Interviewer: The starting design is a nanobody against the sporulation protein YabP from Eubacteriales.

Target sequence: MEEKVKKPHSLQLENRNGLKMTGVTDVEAFDEECVTVYTDYGCLSISGSALHIDELNIKNGVLQISGEVSALVYSSKKSKEKGFLKRVFGA

Starting design: EVQLVESGGGLVQAGESLRLSCAASGSLDNLLYIGWYRQPPGKQREGVAAIKASGKINYAESVKGRFAISKANAKNTVYLQMNSLRPEDTAVYYCKVEKTKADYWGQGTQVTVSS

This is the structural model for those sequences.
């Protein structure tokens, strides 16, 4: 019933070196150059270098990333989990 | 650090059912997913079923409709219900926990399905 209500989403980037986020509903893929996450407001691609996920709690929607951030790009088109499915189950 | 202990494997006849359990000890912080893999004789380990931290569940195509993954209320024990077993399901089954910085594997439990 209440699952149709979008969860509030925010992010705070300090010195392009620390990124704190709320409202994260899932993680699609990550490595040191890219972190891809889902929110109720779209899929977010985080690009940079030496990226590390310092904290992830999907129940609370919290994500903290350290490393140098060069781009934050939202997309309305939701991925069909191709990265996760390929990694776990193969092509 | 996470330790995983699988149980419930054994020898069964084709068409029968078996339920695997995976007990996780340690912290499940920074969890990405918990899942089951299997390694058939002479083949590479392959993914079977997974529950993401979001609660989303995915299966390998070869087991859809026959296998069901579930998680206990405490979320430290994961099950794999295997119905309508076939000889090709014979494998060592492994539980896996993937976190943002590390993967953890159990030691495996043998499932053998005779025709």
């Amino acid at each position: 019933m209440e699952e149709k209500v979008k969860k509030p989403h925010s992010l705070q980037l300090e010195n392009r070196n620390g990124l704190k986020m709320t409202g994260v509903t899932d993680v699609e893929a990550f490595d040191e150059e890219c972190v891809t996450v889902y929110t109720d407001y779209g899929c977010l691609s985080i690009s940079g270098s030496a990226l590390h996920i310092d904290e992830l709690n999907i129940k609370n929607g919290v994500l903290q990333i350290s490393g140098e951030v060069s781009a934050l790009v939202y997309s309305s088109k939701k991925s069909k989990e191709k990265g996760f499915l390929k990694r776990v189950f193969g092509a | 650090e996470v330790q995983l202990v699988e149980s419930g494997g054994g020898l069964v006849q084709a068409g029968e059912s078996l339920r695997l359990s995976c007990a996780a000890s340690g912290s499940l912080d920074n969890l990405l997913y918990i899942g089951w893999y299997r390694q058939p004789p002479g083949k590479q380990r392959e993914g079977v079923a997974a529950i993401k931290a979001s609660g989303k569940i995915n299966y390998a195509e070869s087991v859809k409709g026959r296998f069901a993954i579930s998680k206990a209320n405490a979320k430290n024990t994961v099950y794999l219900q295997m119905n309508s077993l076939r000889p090709e399901d014979t494998a060592v089954y492994y539980c896996k926990v993937e976190k943002t910085k590390a993967d953890y594997w159990g030691q495996g439990t043998q499932v053998t399905v005779s025709s």

How does it sit?

Designer: Numbering sequentially along each chain, the binder's CDR1 lies against target Val27, Phe30, Leu56 and the helix carrying Phe84 and Val88. CDR2 reaches that helix too, and its lysines pair with target Asp26 and Glu81. CDR3 meets target Ile53, Asp54, Leu56 and Arg87. These structures and every effect on binding are a model's predictions, not measurements.

Interviewer: What does T100V in CDR3 do?

Designer: It brings a predicted gain and is kept. Valine rests on target Ile53 and Leu56, as threonine does. Replacing a hydroxyl with a methyl probably suits those nonpolar neighbours.

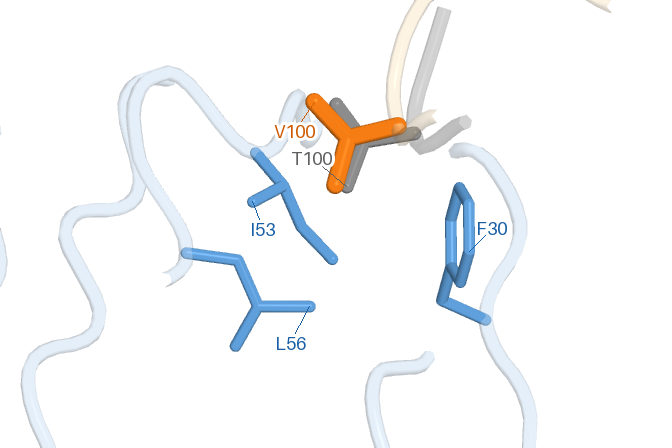
T100V near target Phe30, Ile53 and Leu56, with the old side chain gray, the new one orange and target residues blue. In every panel, a dashed line is a polar contact in that particular model; the description keeps to bonds found in a majority of the models.

Interviewer: And L32Y in CDR1?

Designer: It comes out far ahead in the prediction and is carried forward. Leucine touches target Val27, Phe30 and Leu56. Tyrosine gives up Leu56 but reaches Phe84 and Arg87 and hydrogen-bonds to the Glu28 backbone. It seems to bridge the target's strand and helix.

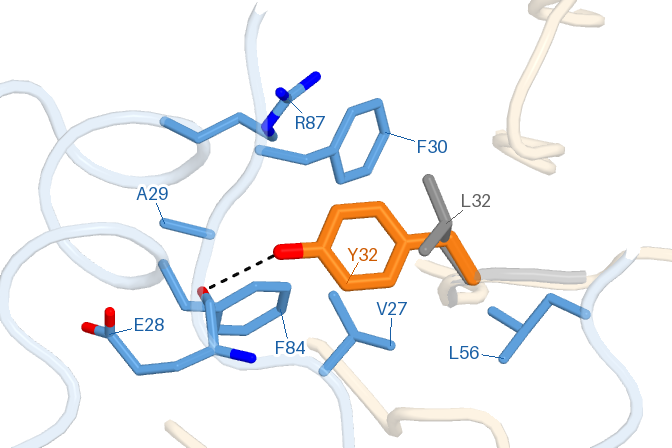
L32Y among target Val27, Glu28, Phe30, Leu56, Phe84 and Arg87.

Interviewer: What about Y59L in CDR2 with V100T?

Designer: That is a large predicted loss against the best design so far. Binder Tyr59 only grazes target Phe89, while Val100 covers target Ile53 and Leu56. Restoring a hydroxyl there may hurt, but the candidate has no reliable placement to inspect.

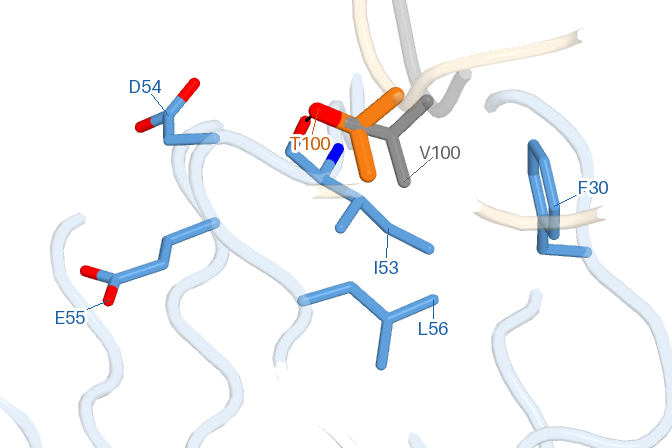
V100T near target Phe30, Ile53 and Leu56.

Interviewer: How does S54R in CDR2 fare with E98G in CDR3?

Designer: The calculation strongly disfavors the pair. Binder Ser54 hydrogen-bonds to target Asp26, and Glu98 forms a salt bridge with target Arg87. Arginine is much bulkier than serine, and glycine cannot make that bridge. The model finds no convincing pose, and either edit could be responsible.

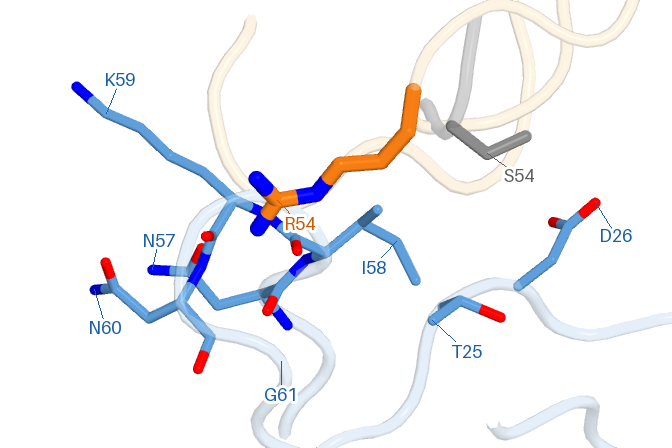
S54R laid onto the earlier design's pose, near target Thr25, Asp26 and Ile58.

Interviewer: Suppose CDR2 takes K56Y and CDR3 takes V100R?

Designer: The candidate is far inferior by the score, and its placement is uncertain. Binder Lys56 loses the charge that pairs with target Glu81, while arginine brings charge to valine's nonpolar spot on target Ile53 and Leu56. Both are plausible costs.

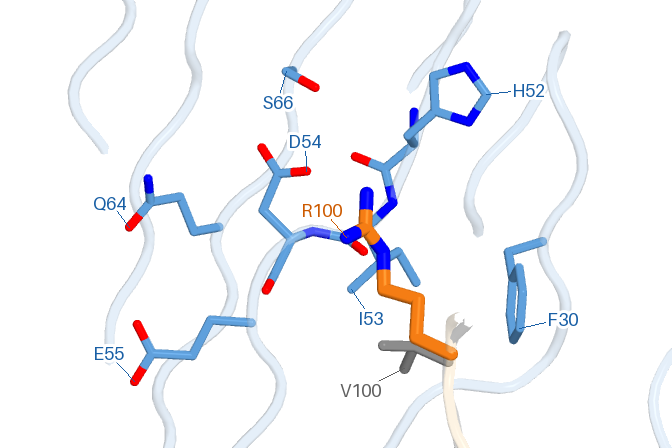
V100R laid onto the earlier design's pose, near target Phe30, Ile53 and Asp54.

Interviewer: What happens with Y32E?

Designer: It falls far behind in the prediction, with no dependable pose. The tyrosine ring lies against target Val27, Phe30 and Phe84. A carboxylate presumably fits poorly among them, even with target Arg87 nearby.

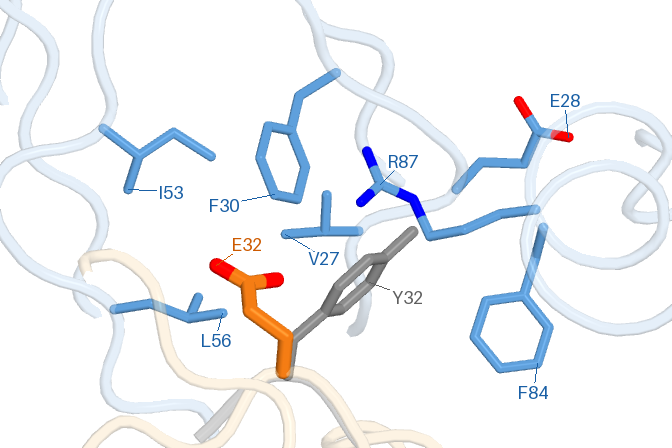
Y32E laid onto the earlier design's pose, among target Val27, Phe30, Phe84 and Arg87.

Interviewer: And Y32R with K52F in CDR2?

Designer: Together they give a large predicted loss. Binder Lys52 pairs with target Asp26 and Glu81 and hydrogen-bonds to the Val27 backbone, which a phenylalanine side chain cannot do. Tyr32's ring goes as well. The model cannot settle on a pose, and the effects are inseparable.

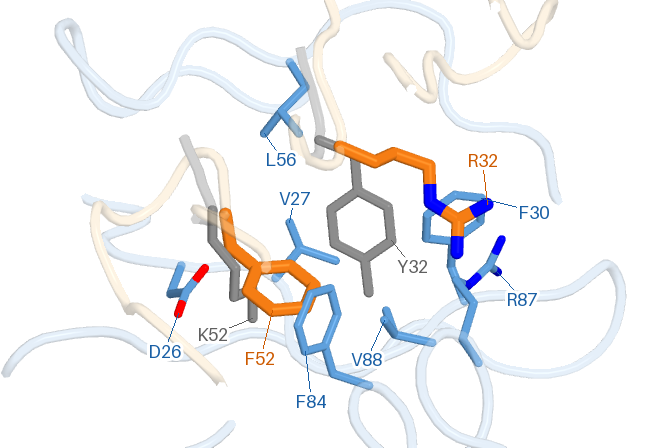
Y32R and K52F laid onto the earlier design's pose, near target Asp26, Val27, Phe30 and Phe84.

Interviewer: What does E98D do?

Designer: It is about level by the score and is not kept. The shorter acid still pairs with target Arg87. Binder Tyr32 and Ala50 gain contacts, while Lys101 loses its bridge to target Asp54, so these shifts may cancel.

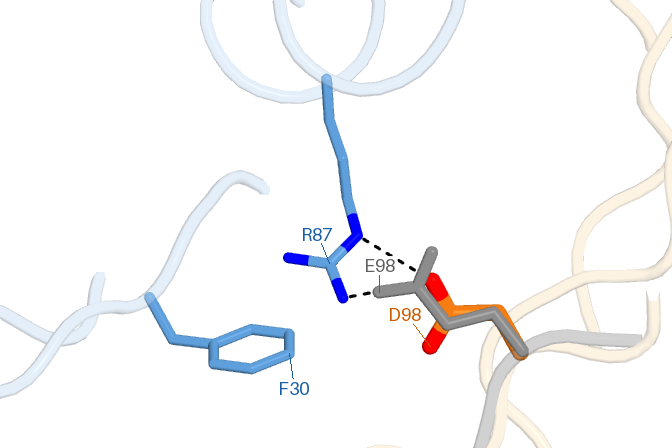
E98D near target Phe30 and Arg87.

Interviewer: What about Y59L alone?

Designer: The prediction is essentially unchanged, so the best design so far stands. Leucine, like tyrosine, only brushes target Phe89. That suggests the earlier loss with V100T comes from the threonine, or from the combination.

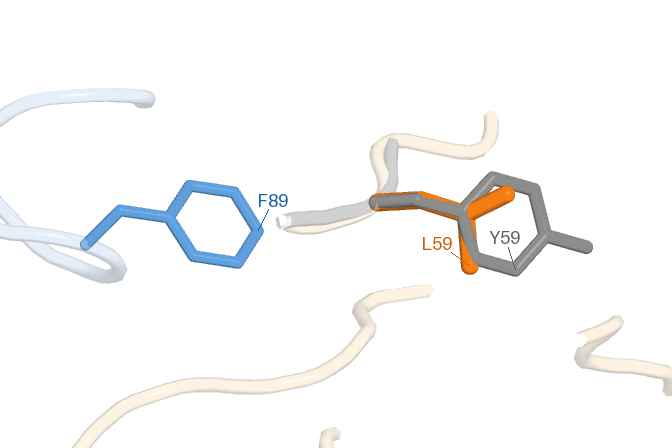
Y59L beside target Phe89.

Interviewer: How does Y32A fare?

Designer: It is heavily disfavored by the calculation, with no trustworthy pose. A methyl can neither span target Val27, Phe30 and Phe84 nor bond to the Glu28 backbone. Being nonpolar is apparently not enough here.

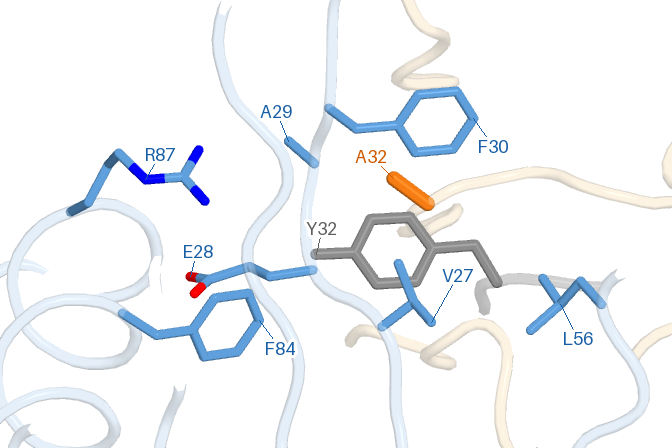
Y32A laid onto the earlier design's pose, among target Val27, Glu28, Phe30 and Phe84.

Interviewer: And Y33Q, next door in CDR1?

Designer: It comes out behind in the prediction. Tyrosine leans on target Phe84 and Val88, but glutamine keeps only Val88. Binder Tyr32 and Lys52 also lose touch with Phe84, so the ring may help seat the target helix.

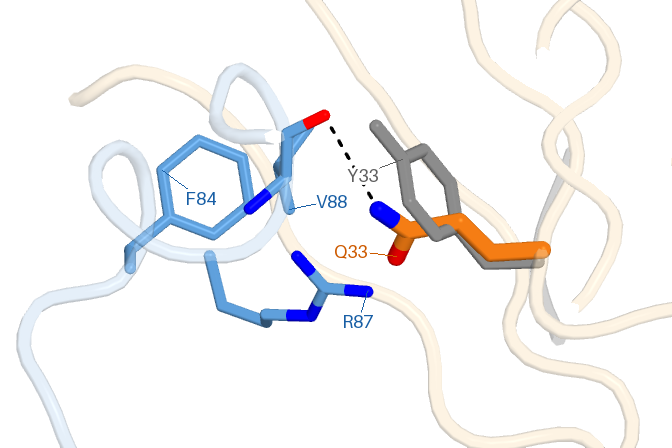
Y33Q near target Phe84, Arg87 and Val88.

Interviewer: What comes of Y32F with S54V?

Designer: The pair is far inferior by the score. Phenylalanine keeps target Val27, Phe30 and Phe84 but loses Arg87 and the bond to Glu28. Valine touches target Asp26 and Ile58 without serine's hydrogen bond. Binder Lys96 also sits near target Arg87, a like charge. The missing hydroxyls may matter, though neither edit is isolated.

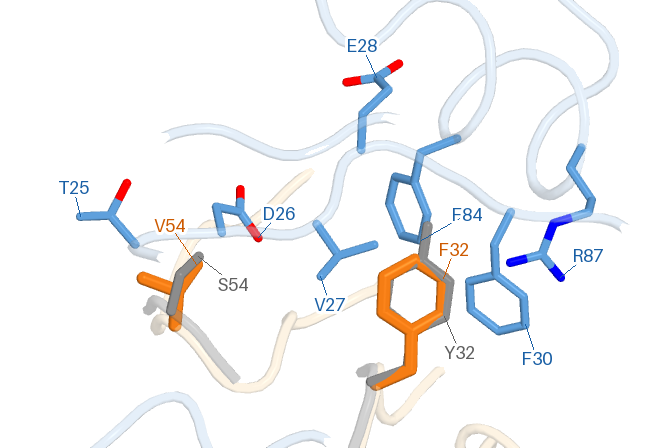
Y32F and S54V near target Asp26, Val27, Glu28, Phe30 and Phe84.

Interviewer: What about A53L in CDR2?

Designer: The predicted loss is large. Alanine fits against target Ile58, whereas the leucine candidate cannot be placed with confidence. There may be too little room for the longer side chain.

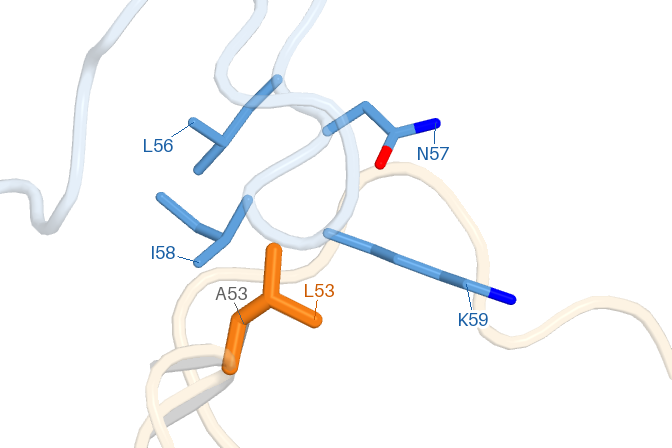
A53L laid onto the earlier design's pose, near target Leu56, Asn57 and Ile58.

Interviewer: And N58A in CDR2 with Y59L?

Designer: The calculation favors this candidate, which becomes the best design so far. Asparagine touches target Phe84, Leu85 and Phe89, and alanine keeps the phenylalanines. Leu59 still only skims Phe89. Binder Tyr37 gains a hydrogen bond to the target's Val88 backbone, Tyr32 gains one to Val27's, and Ala50 shifts from Phe84 to Val88. Since Y59L alone is neutral, removing the polar amide from this greasy patch is the likelier cause.

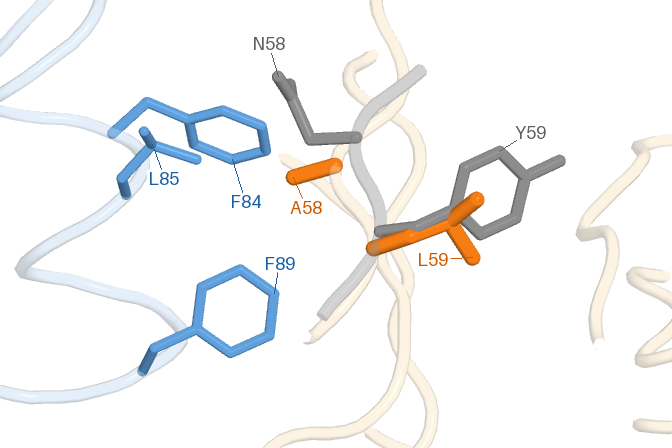
N58A and Y59L near target Phe84, Leu85 and Phe89.

Interviewer: How does S54L do with A58G?

Designer: It lands far behind in the prediction. Leucine leaves target Asp26 for Ile58, losing serine's hydrogen bond, and glycine makes only faint contact with the target helix. Binder Tyr37's bond to target Val88 also disappears. Either edit could carry the cost.

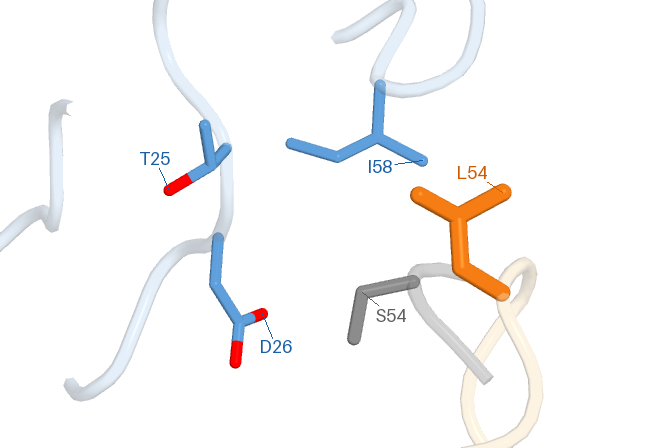
S54L near target Thr25, Asp26 and Ile58.

Interviewer: What about N30H in CDR1 with A53W?

Designer: That candidate shows a large predicted loss. Histidine touches target Glu55 and Leu56 but lacks asparagine's hydrogen bond to the Leu56 backbone. Tryptophan spreads from target Ile58 onto Asp26 and Leu56, and binder Lys52 swaps target Glu81 for Glu28. Bulk at 53 may be disruptive, as A53L suggests, but the histidine could contribute.

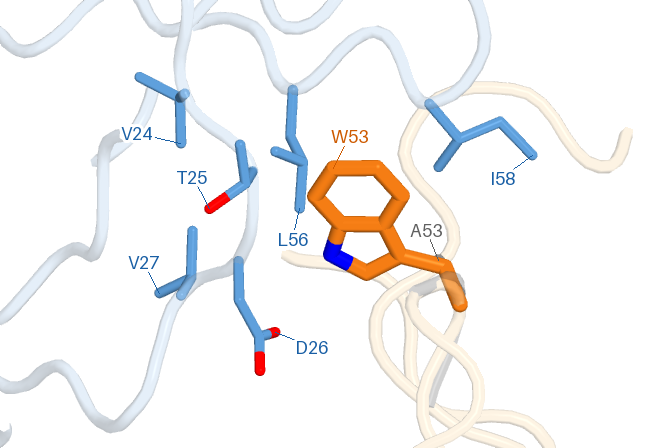
A53W near target Asp26, Leu56 and Ile58.

Interviewer: Which design is best overall?

Designer: The one carrying L32Y, N58A, Y59L and T100V. It is far superior to the start by the score, and its predicted interface is confident.

Final design: EVQLVESGGGLVQAGESLRLSCAASGSLDNLYYIGWYRQPPGKQREGVAAIKASGKIALAESVKGRFAISKANAKNTVYLQMNSLRPEDTAVYYCKVEKVKADYWGQGTQVTVSS

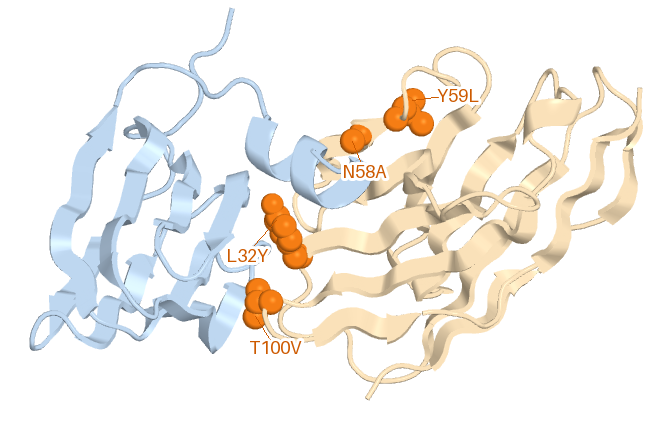
The whole final complex, with the target pale blue, the binder pale orange and side chains that differ from the start as orange spheres.

Interviewer: What does this target want from a binder?

Designer: The predictions favor tyrosine at binder position 32, with its ring among target Val27, Phe30 and Phe84 and a hydrogen bond to the strand's backbone. They favor a ring at 33 against the target helix, and small nonpolar residues elsewhere: alanine at 53 by target Ile58, valine at 100 on target Ile53 and Leu56, and probably alanine at 58 by target Phe84 and Phe89. Position 59 accepts tyrosine or leucine.

Around that core, the favored designs keep binder Lys52 and Lys56 facing target Asp26 and Glu81, an acid at 98 for target Arg87, and hydrogen bonds from binder Asn30 and Ser54. The evidence is weaker there, since edits removing those interactions always come in pairs. The predictions argue against charge or a tiny side chain at 32, bulk at 53, and trading the surrounding hydrogen bonds and salt bridges for extra hydrophobic contact.